# Shaping a minibinder for a Dyella protein

The target is a nuclease domain-containing protein from Dyella.

Target sequence: MKRSTPIARTAMKRSSRPKMTPARKAAAGEDCTLNVAGVCNYNAETVILAHFRWLGDCGGSMKPTDLQAAYGCSECNRWTDSPTPAERNATYESDRNFYALRAMVRTQLRMVAKGIIQVKGVAA

Starting binder sequence: RKIKISLELKGDSLDEESKLTIKNSFKSYEEVANLAPNMDEEEIESFLEEYLEKLGFKESDYTLTIEYEN

All structures and outcomes here are computed predictions, with no experiment to confirm them.

## The binder's helices and neighboring loops

Q: Binder L14 touches target G121 and V122, while binder V32 meets target L55, N97, L101 and M104. How does L14E+V32Y look for binding?

A: Poor; predicted binding deteriorates from the starting design, which remains the current lead. No reliable bound arrangement emerges. Either change could be putting a polar group against a greasy surface.

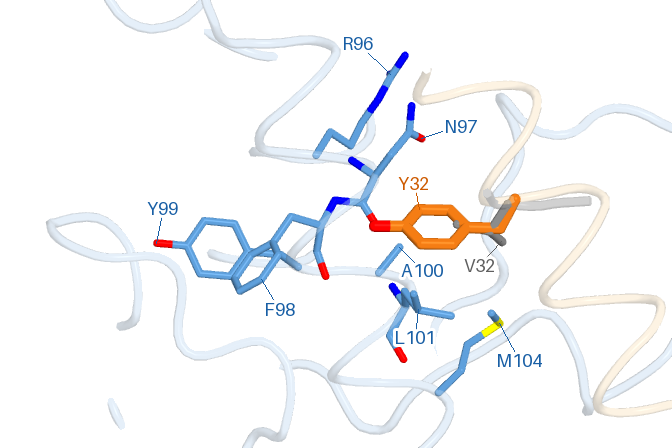
V32Y, overlaid on the earlier pose, with the old side chain gray, the new one orange, and target residues including N97, L101 and M104 blue. Here and below, any dashes link polar atoms that lie close in one sampled model; some don't hold up in repeat predictions, and the text doesn't count them.

Q: Y51, on binder helix 2, rests against target V105 and L109. Does Y51A make this binder stickier?

A: No, it is predicted to be less sticky, and its placement is uncertain. Alanine is probably too short to cover this hydrophobic patch.

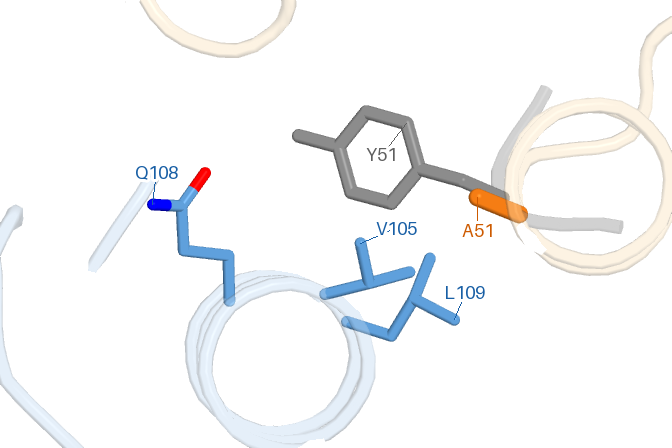
Y51A beside target V105, Q108 and L109.

Q: Binder loop residue S13 hydrogen-bonds to the target's G121 backbone, and K54 on helix 2 touches target L109. How would S13L+K54F change engagement?

A: It weakens modelled engagement. Leucine cannot make serine's side-chain hydrogen bond, but without a dependable structure the cause stays open.

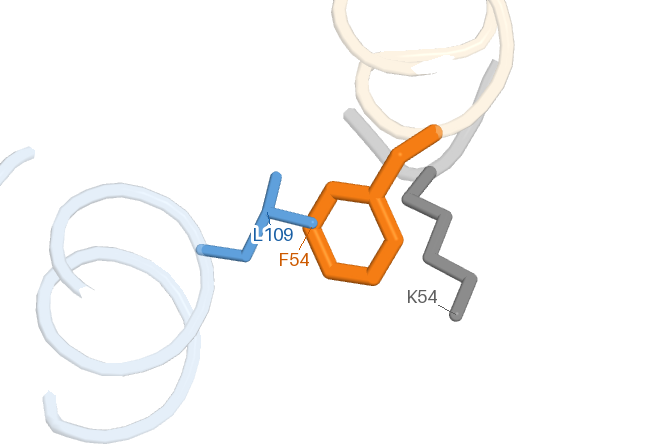
K54F beside target L109.

Q: Binder L14 lies against target G121 and V122, whereas binder loop residue D61 has no lasting contact. What happens if we go with L14E+D61N?

A: Predicted binding gets weaker, with no clear docking position. L14E features in both this setback and the first round's, suggesting that a carboxylate suits this spot poorly, though it is not tested alone.

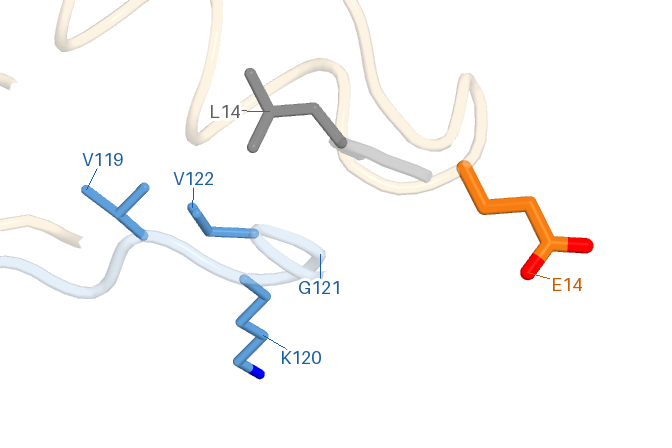
L14E, overlaid on the earlier pose, near target V119 through V122.

Q: L55, on binder helix 2, nestles against target L109 and V112. Does L55K outperform the current lead?

A: No, it underperforms in the prediction and cannot be placed reliably. Burying a charge among hydrophobic side chains is the likely cost.

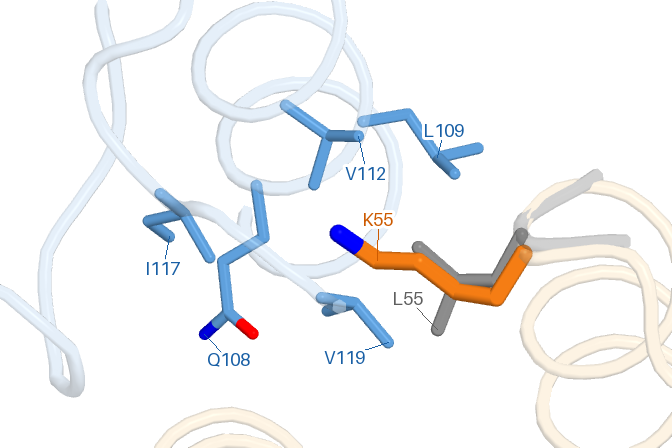
L55K, overlaid on the earlier pose, near target L109, V112 and V119.

## Along the target helix

Q: Y29, on binder helix 1, touches target L101, M104 and V105 and hydrogen-bonds to Q108. F47, on binder helix 2, meets target F98 and L101. Does Y29F+F47L show enhanced affinity?

A: Yes, predicted affinity is greatly enhanced, and this becomes the current lead. F29 sits against target M104, V105 and Q108 without the hydrogen bond, L47 meets target L101 and R102, and binder V32 loses target N97. Shedding a hydroxyl or trimming a ring may let the helices fit more comfortably; the credit cannot be divided.

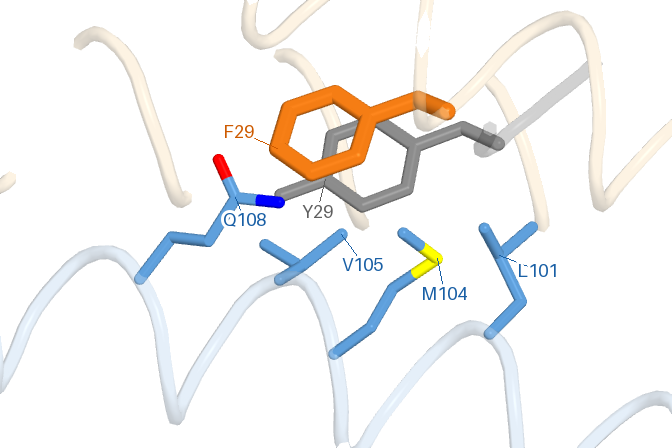
Y29F among target L101, M104, V105 and Q108.

Q: Binder L14 now touches target V122, and binder L47 touches target L101 and R102. How does L14F+L47F look for binding?

A: Poor; computed binding deteriorates. Both rings keep the leucines' partners, and binder Y51 even gains target Q108, so the contacts do not explain the decline.

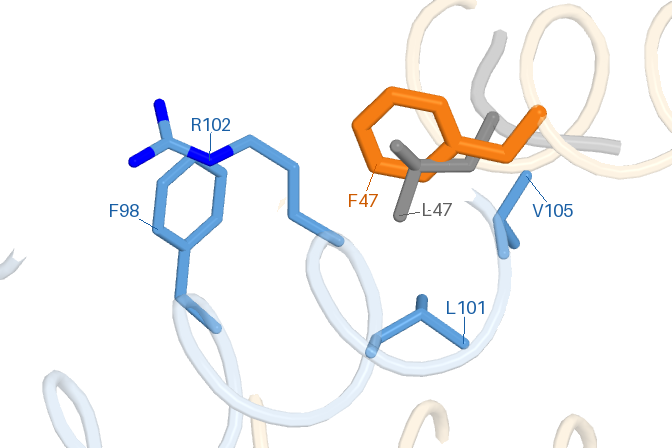
L47F beside target F98, L101, R102 and V105.

Q: S28, on binder helix 1, hydrogen-bonds to target Q108, while binder L47 meets target L101 and R102. Does S28Q+L47Y make this binder stickier?

A: No, it is modelled as far less sticky. Q28 trades the hydrogen bond for contact with target L67, Y47 adds target F98, and binder E31 loses its hydrogen bond to target Q68. Either larger side chain may crowd the interface.

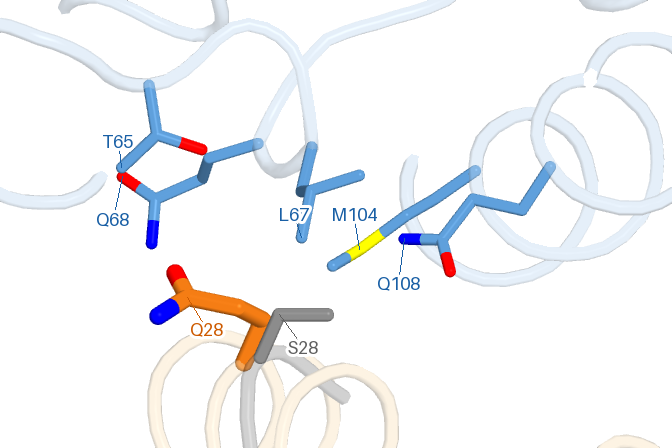
S28Q near target L67, Q68, M104 and Q108.

Q: Binder loop residue A36 touches target N97, and binder L55 contacts target L109 and V112. How would A36Y+L55W change engagement?

A: It sharply weakens predicted engagement, leaving no trustworthy pose. One or both rings may need more room than is available.

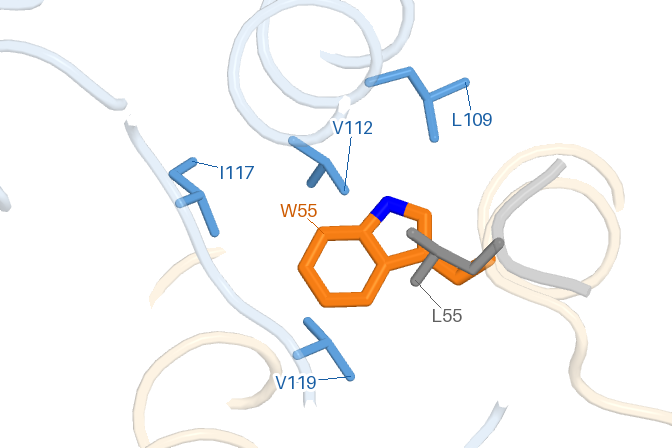
L55W near target L109, V112, I117 and V119.

Q: Binder S28 hydrogen-bonds to target Q108, and E50 on helix 2 only grazes target R106. What happens if we go with S28V+E50L?

A: Nothing really; predicted binding is roughly unchanged, and neither change is kept. V28 meets target M104, while L50 finds no regular partner. Elsewhere, binder D15 gains a backbone hydrogen bond with target K120 as binder E31 loses its bond to target Q68. Such trades may cancel out.

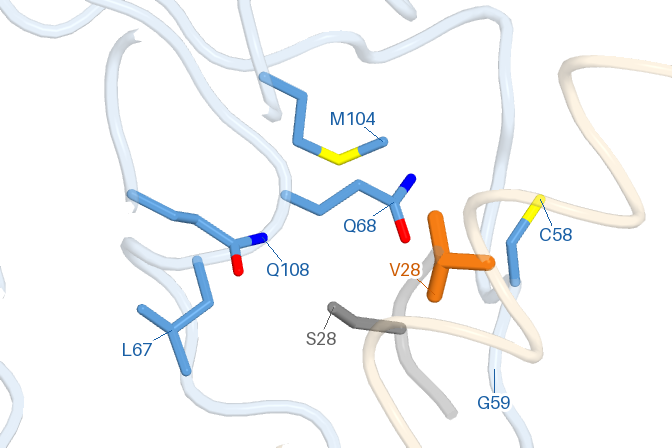
S28V near target L67, Q68, M104 and Q108.

Q: Binder F29 lies across target M104, V105 and Q108. Does F29H outperform the current lead?

A: No, it is predicted to underperform by a wide margin. H29 touches target L101, M104 and V105, binder Y51 gains a hydrogen bond to target Q108, and binder L47 loses target R102. Histidine's polar ring probably pays more than phenylalanine's to leave water for this oily patch.

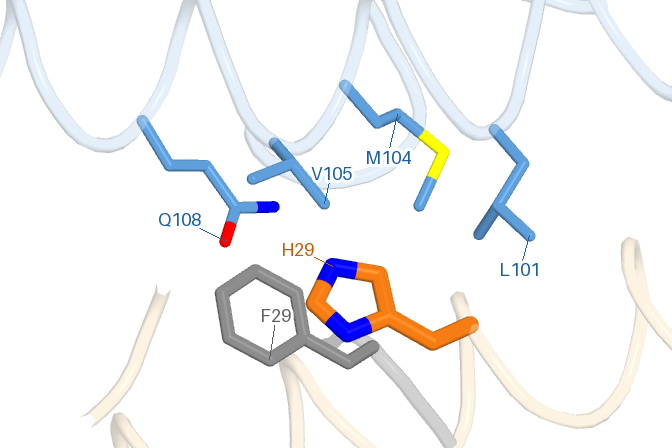
F29H among target L101, M104, V105 and Q108.

## The flanks of the target helix

Q: N24, on binder helix 1, has no persistent contact, while binder loop residue F57 leans on target V122. Does N24G+F57Q show enhanced affinity?

A: No, computed affinity is comparable, so the current lead stays. Q57 lets go of the target, but the binder backbone at S13 and D15 gains hydrogen bonds to target V122 and K120, perhaps compensating. S13 loses its bond to target G121.

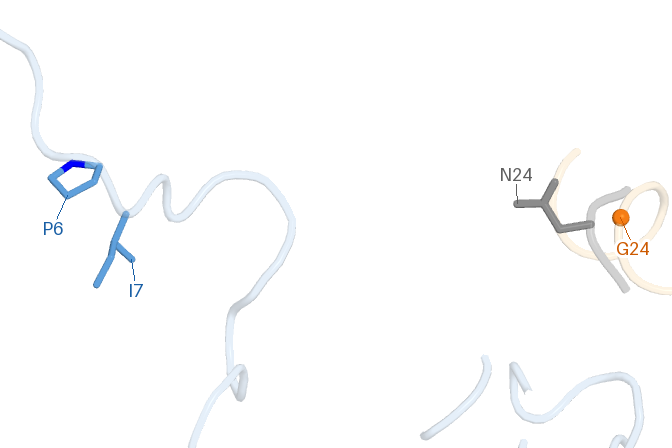
N24G with target P6 and I7.

Q: V32, on binder helix 1, touches target L55, L101 and M104, and binder K54 touches target L109. How does V32F+K54E look for binding?

A: Promising: predicted binding improves, and both changes join the current lead. F32 reaches target F52, W54, L55, N97, A100 and L101, while E54 still meets target L109. The ring plausibly fills a pocket that valine leaves partly empty, though the charge reversal may contribute. The earlier tyrosine at this position carries an extra hydroxyl and comes with L14E, so it does not rule out a ring.

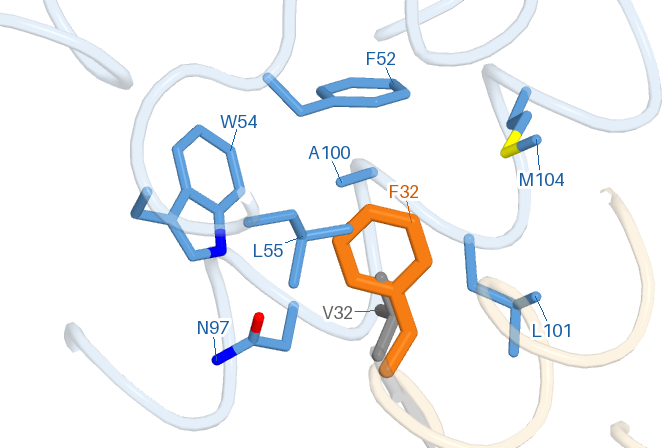
V32F, with the old binder overlaid on the new pose, among target F52, W54, L55 and L101.

Q: Binder Y51 touches target V105 and L109 and hydrogen-bonds to Q108; binder L55 meets target L109 and V112. Does Y51Q+L55V make this binder stickier?

A: No, it is expected to be much less sticky. Q51 touches target V105 and hydrogen-bonds to R106, and V55 keeps only target L109. The binder shifts, and its S18 loses target V119 and K120. Reduced hydrophobic bulk probably unseats helix 2 despite the new bond.

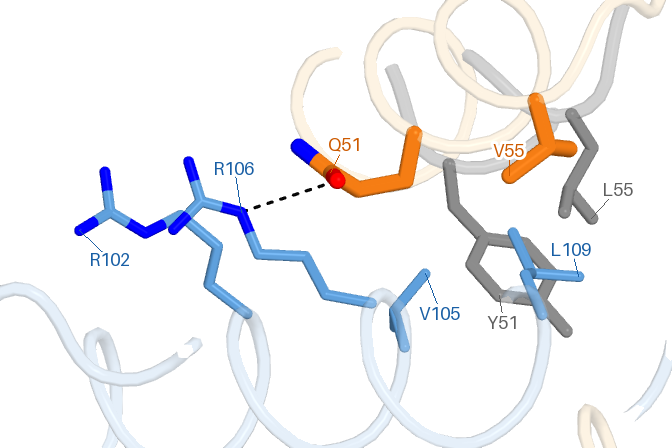
Y51Q+L55V, with the old binder overlaid on the new pose, near target V105, R106 and L109.

Q: Binder L14 rests on target V122, and binder L55 on target L109 and V112. How would L14Y+L55I change engagement?

A: It leaves modelled engagement about the same, and the pair is set aside. Y14 moves to target V119, and I55 retains target V112. Isoleucine matches leucine in size and greasiness, which may explain why it is tolerated.

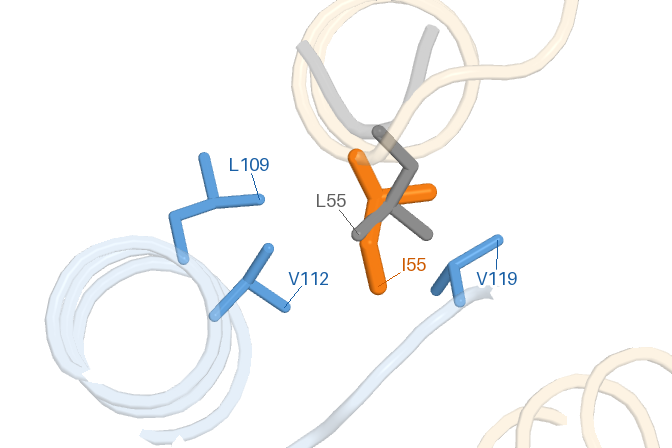
L55I beside target L109, V112 and V119.

Q: E31, on binder helix 1, touches target L55, and E43, on binder helix 2, touches target F98. What happens if we go with E31D+E43K?

A: Very little; predicted binding holds level and the current lead stands. D31 just brushes target Q68, while K43 keeps target F98 and forms a salt bridge with target D95. Binder E50 also pairs with target R106. These bridges may gain little because water competes for the charges.

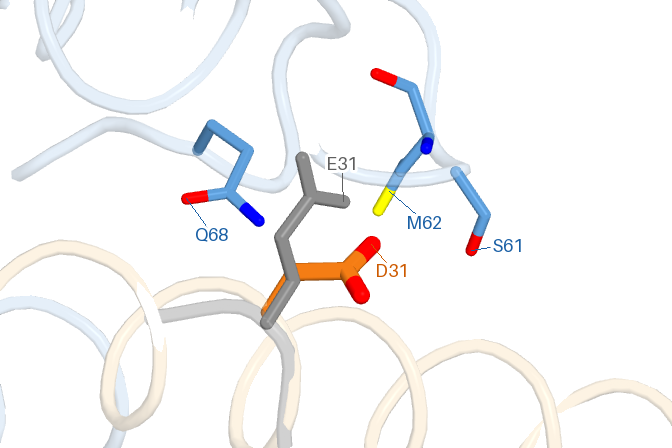
E31D, with the old binder overlaid on the new pose, near target S61, M62 and Q68.

## The target's C-terminal loop

Q: Binder L14 touches target V122. S18, on binder helix 1, meets target V119 and hydrogen-bonds to the backbone of Q118 and K120. Does L14R+S18K outperform the current lead?

A: No, its predicted binding is far worse, with no credible bound arrangement. Lysine probably cannot reproduce serine's close approach to the backbone, though the arginine could also be responsible.

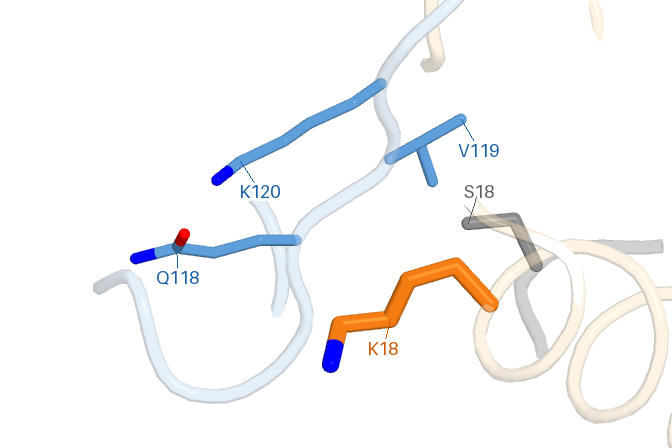
S18K beside target Q118, V119 and K120.

Q: Binder S13 hydrogen-bonds to the backbone of target G121. Does S13K show enhanced affinity?

A: Yes, computed affinity is enhanced, and S13K enters the current lead. K13 only skims target G121, while binder S28 gains a backbone hydrogen bond to target Q68 and binder E50 a salt bridge with target R106. The local contacts do not explain the gain, and that same bridge appears with E31D+E43K without evident benefit.

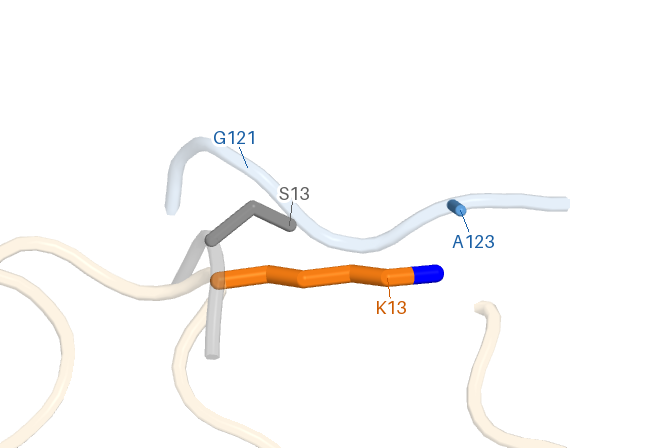
S13K, with the old binder overlaid on the new pose, near target G121 and A123.

Q: Binder loop residue K58 makes only glancing contact with target A124. How does K58F look for binding?

A: Very poor; predicted binding deteriorates steeply, and the binder's position becomes uncertain. So faint an original contact offers no clear explanation.

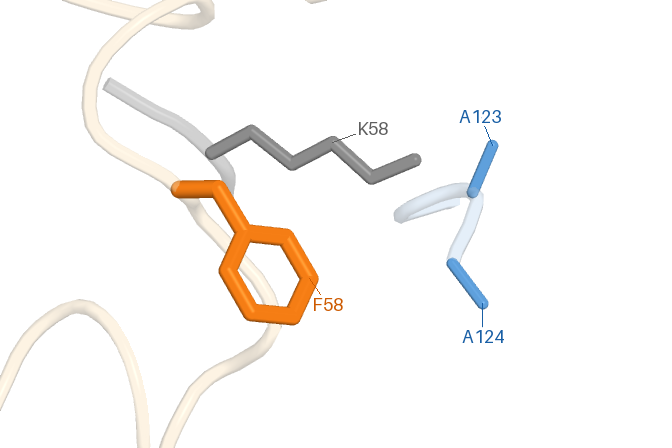
K58F, overlaid on the earlier pose, near target A123 and A124.

## The whole interface

The best design carries S13K+Y29F+V32F+F47L+K54E. It is predicted to bind far better than the start, with a confidently modelled interface.

Final binder sequence: RKIKISLELKGDKLDEESKLTIKNSFKSFEEFANLAPNMDEEEIESLLEEYLEELGFKESDYTLTIEYEN

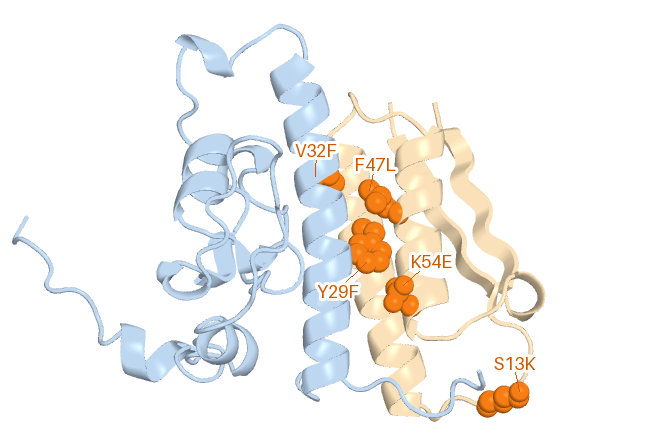
The final complex, with the target pale blue, the binder pale orange, and side chains that differ from the start as orange spheres.

The predictions favor hydrophobic cover along the target helix from N97 to V112. On binder helix 1, that means phenylalanine at 29, against target M104 and V105, and at 32, reaching target F52 and W54. On binder helix 2, it means leucine at 47, tyrosine at 51, and leucine or isoleucine at 55. The gains with F29, F32 and L47 all come from paired changes, so their separate shares are uncertain.

Along the target's C-terminal loop, the favored binders keep a small hydrogen-bonding serine at 18 and an uncharged leucine or tyrosine at 14. Lysine is preferred to serine at binder position 13 and to phenylalanine at 58, for unclear reasons.

In the binder, the predictions argue against histidine at 29, alanine at 51 and lysine at 55. Paired changes also caution against charge at 14, long side chains at 18 and 28, rings at 36 and 47, and either enlarging or shrinking 55. Overall, they favor well-fitted hydrophobic side chains more consistently than added hydrogen bonds or salt bridges.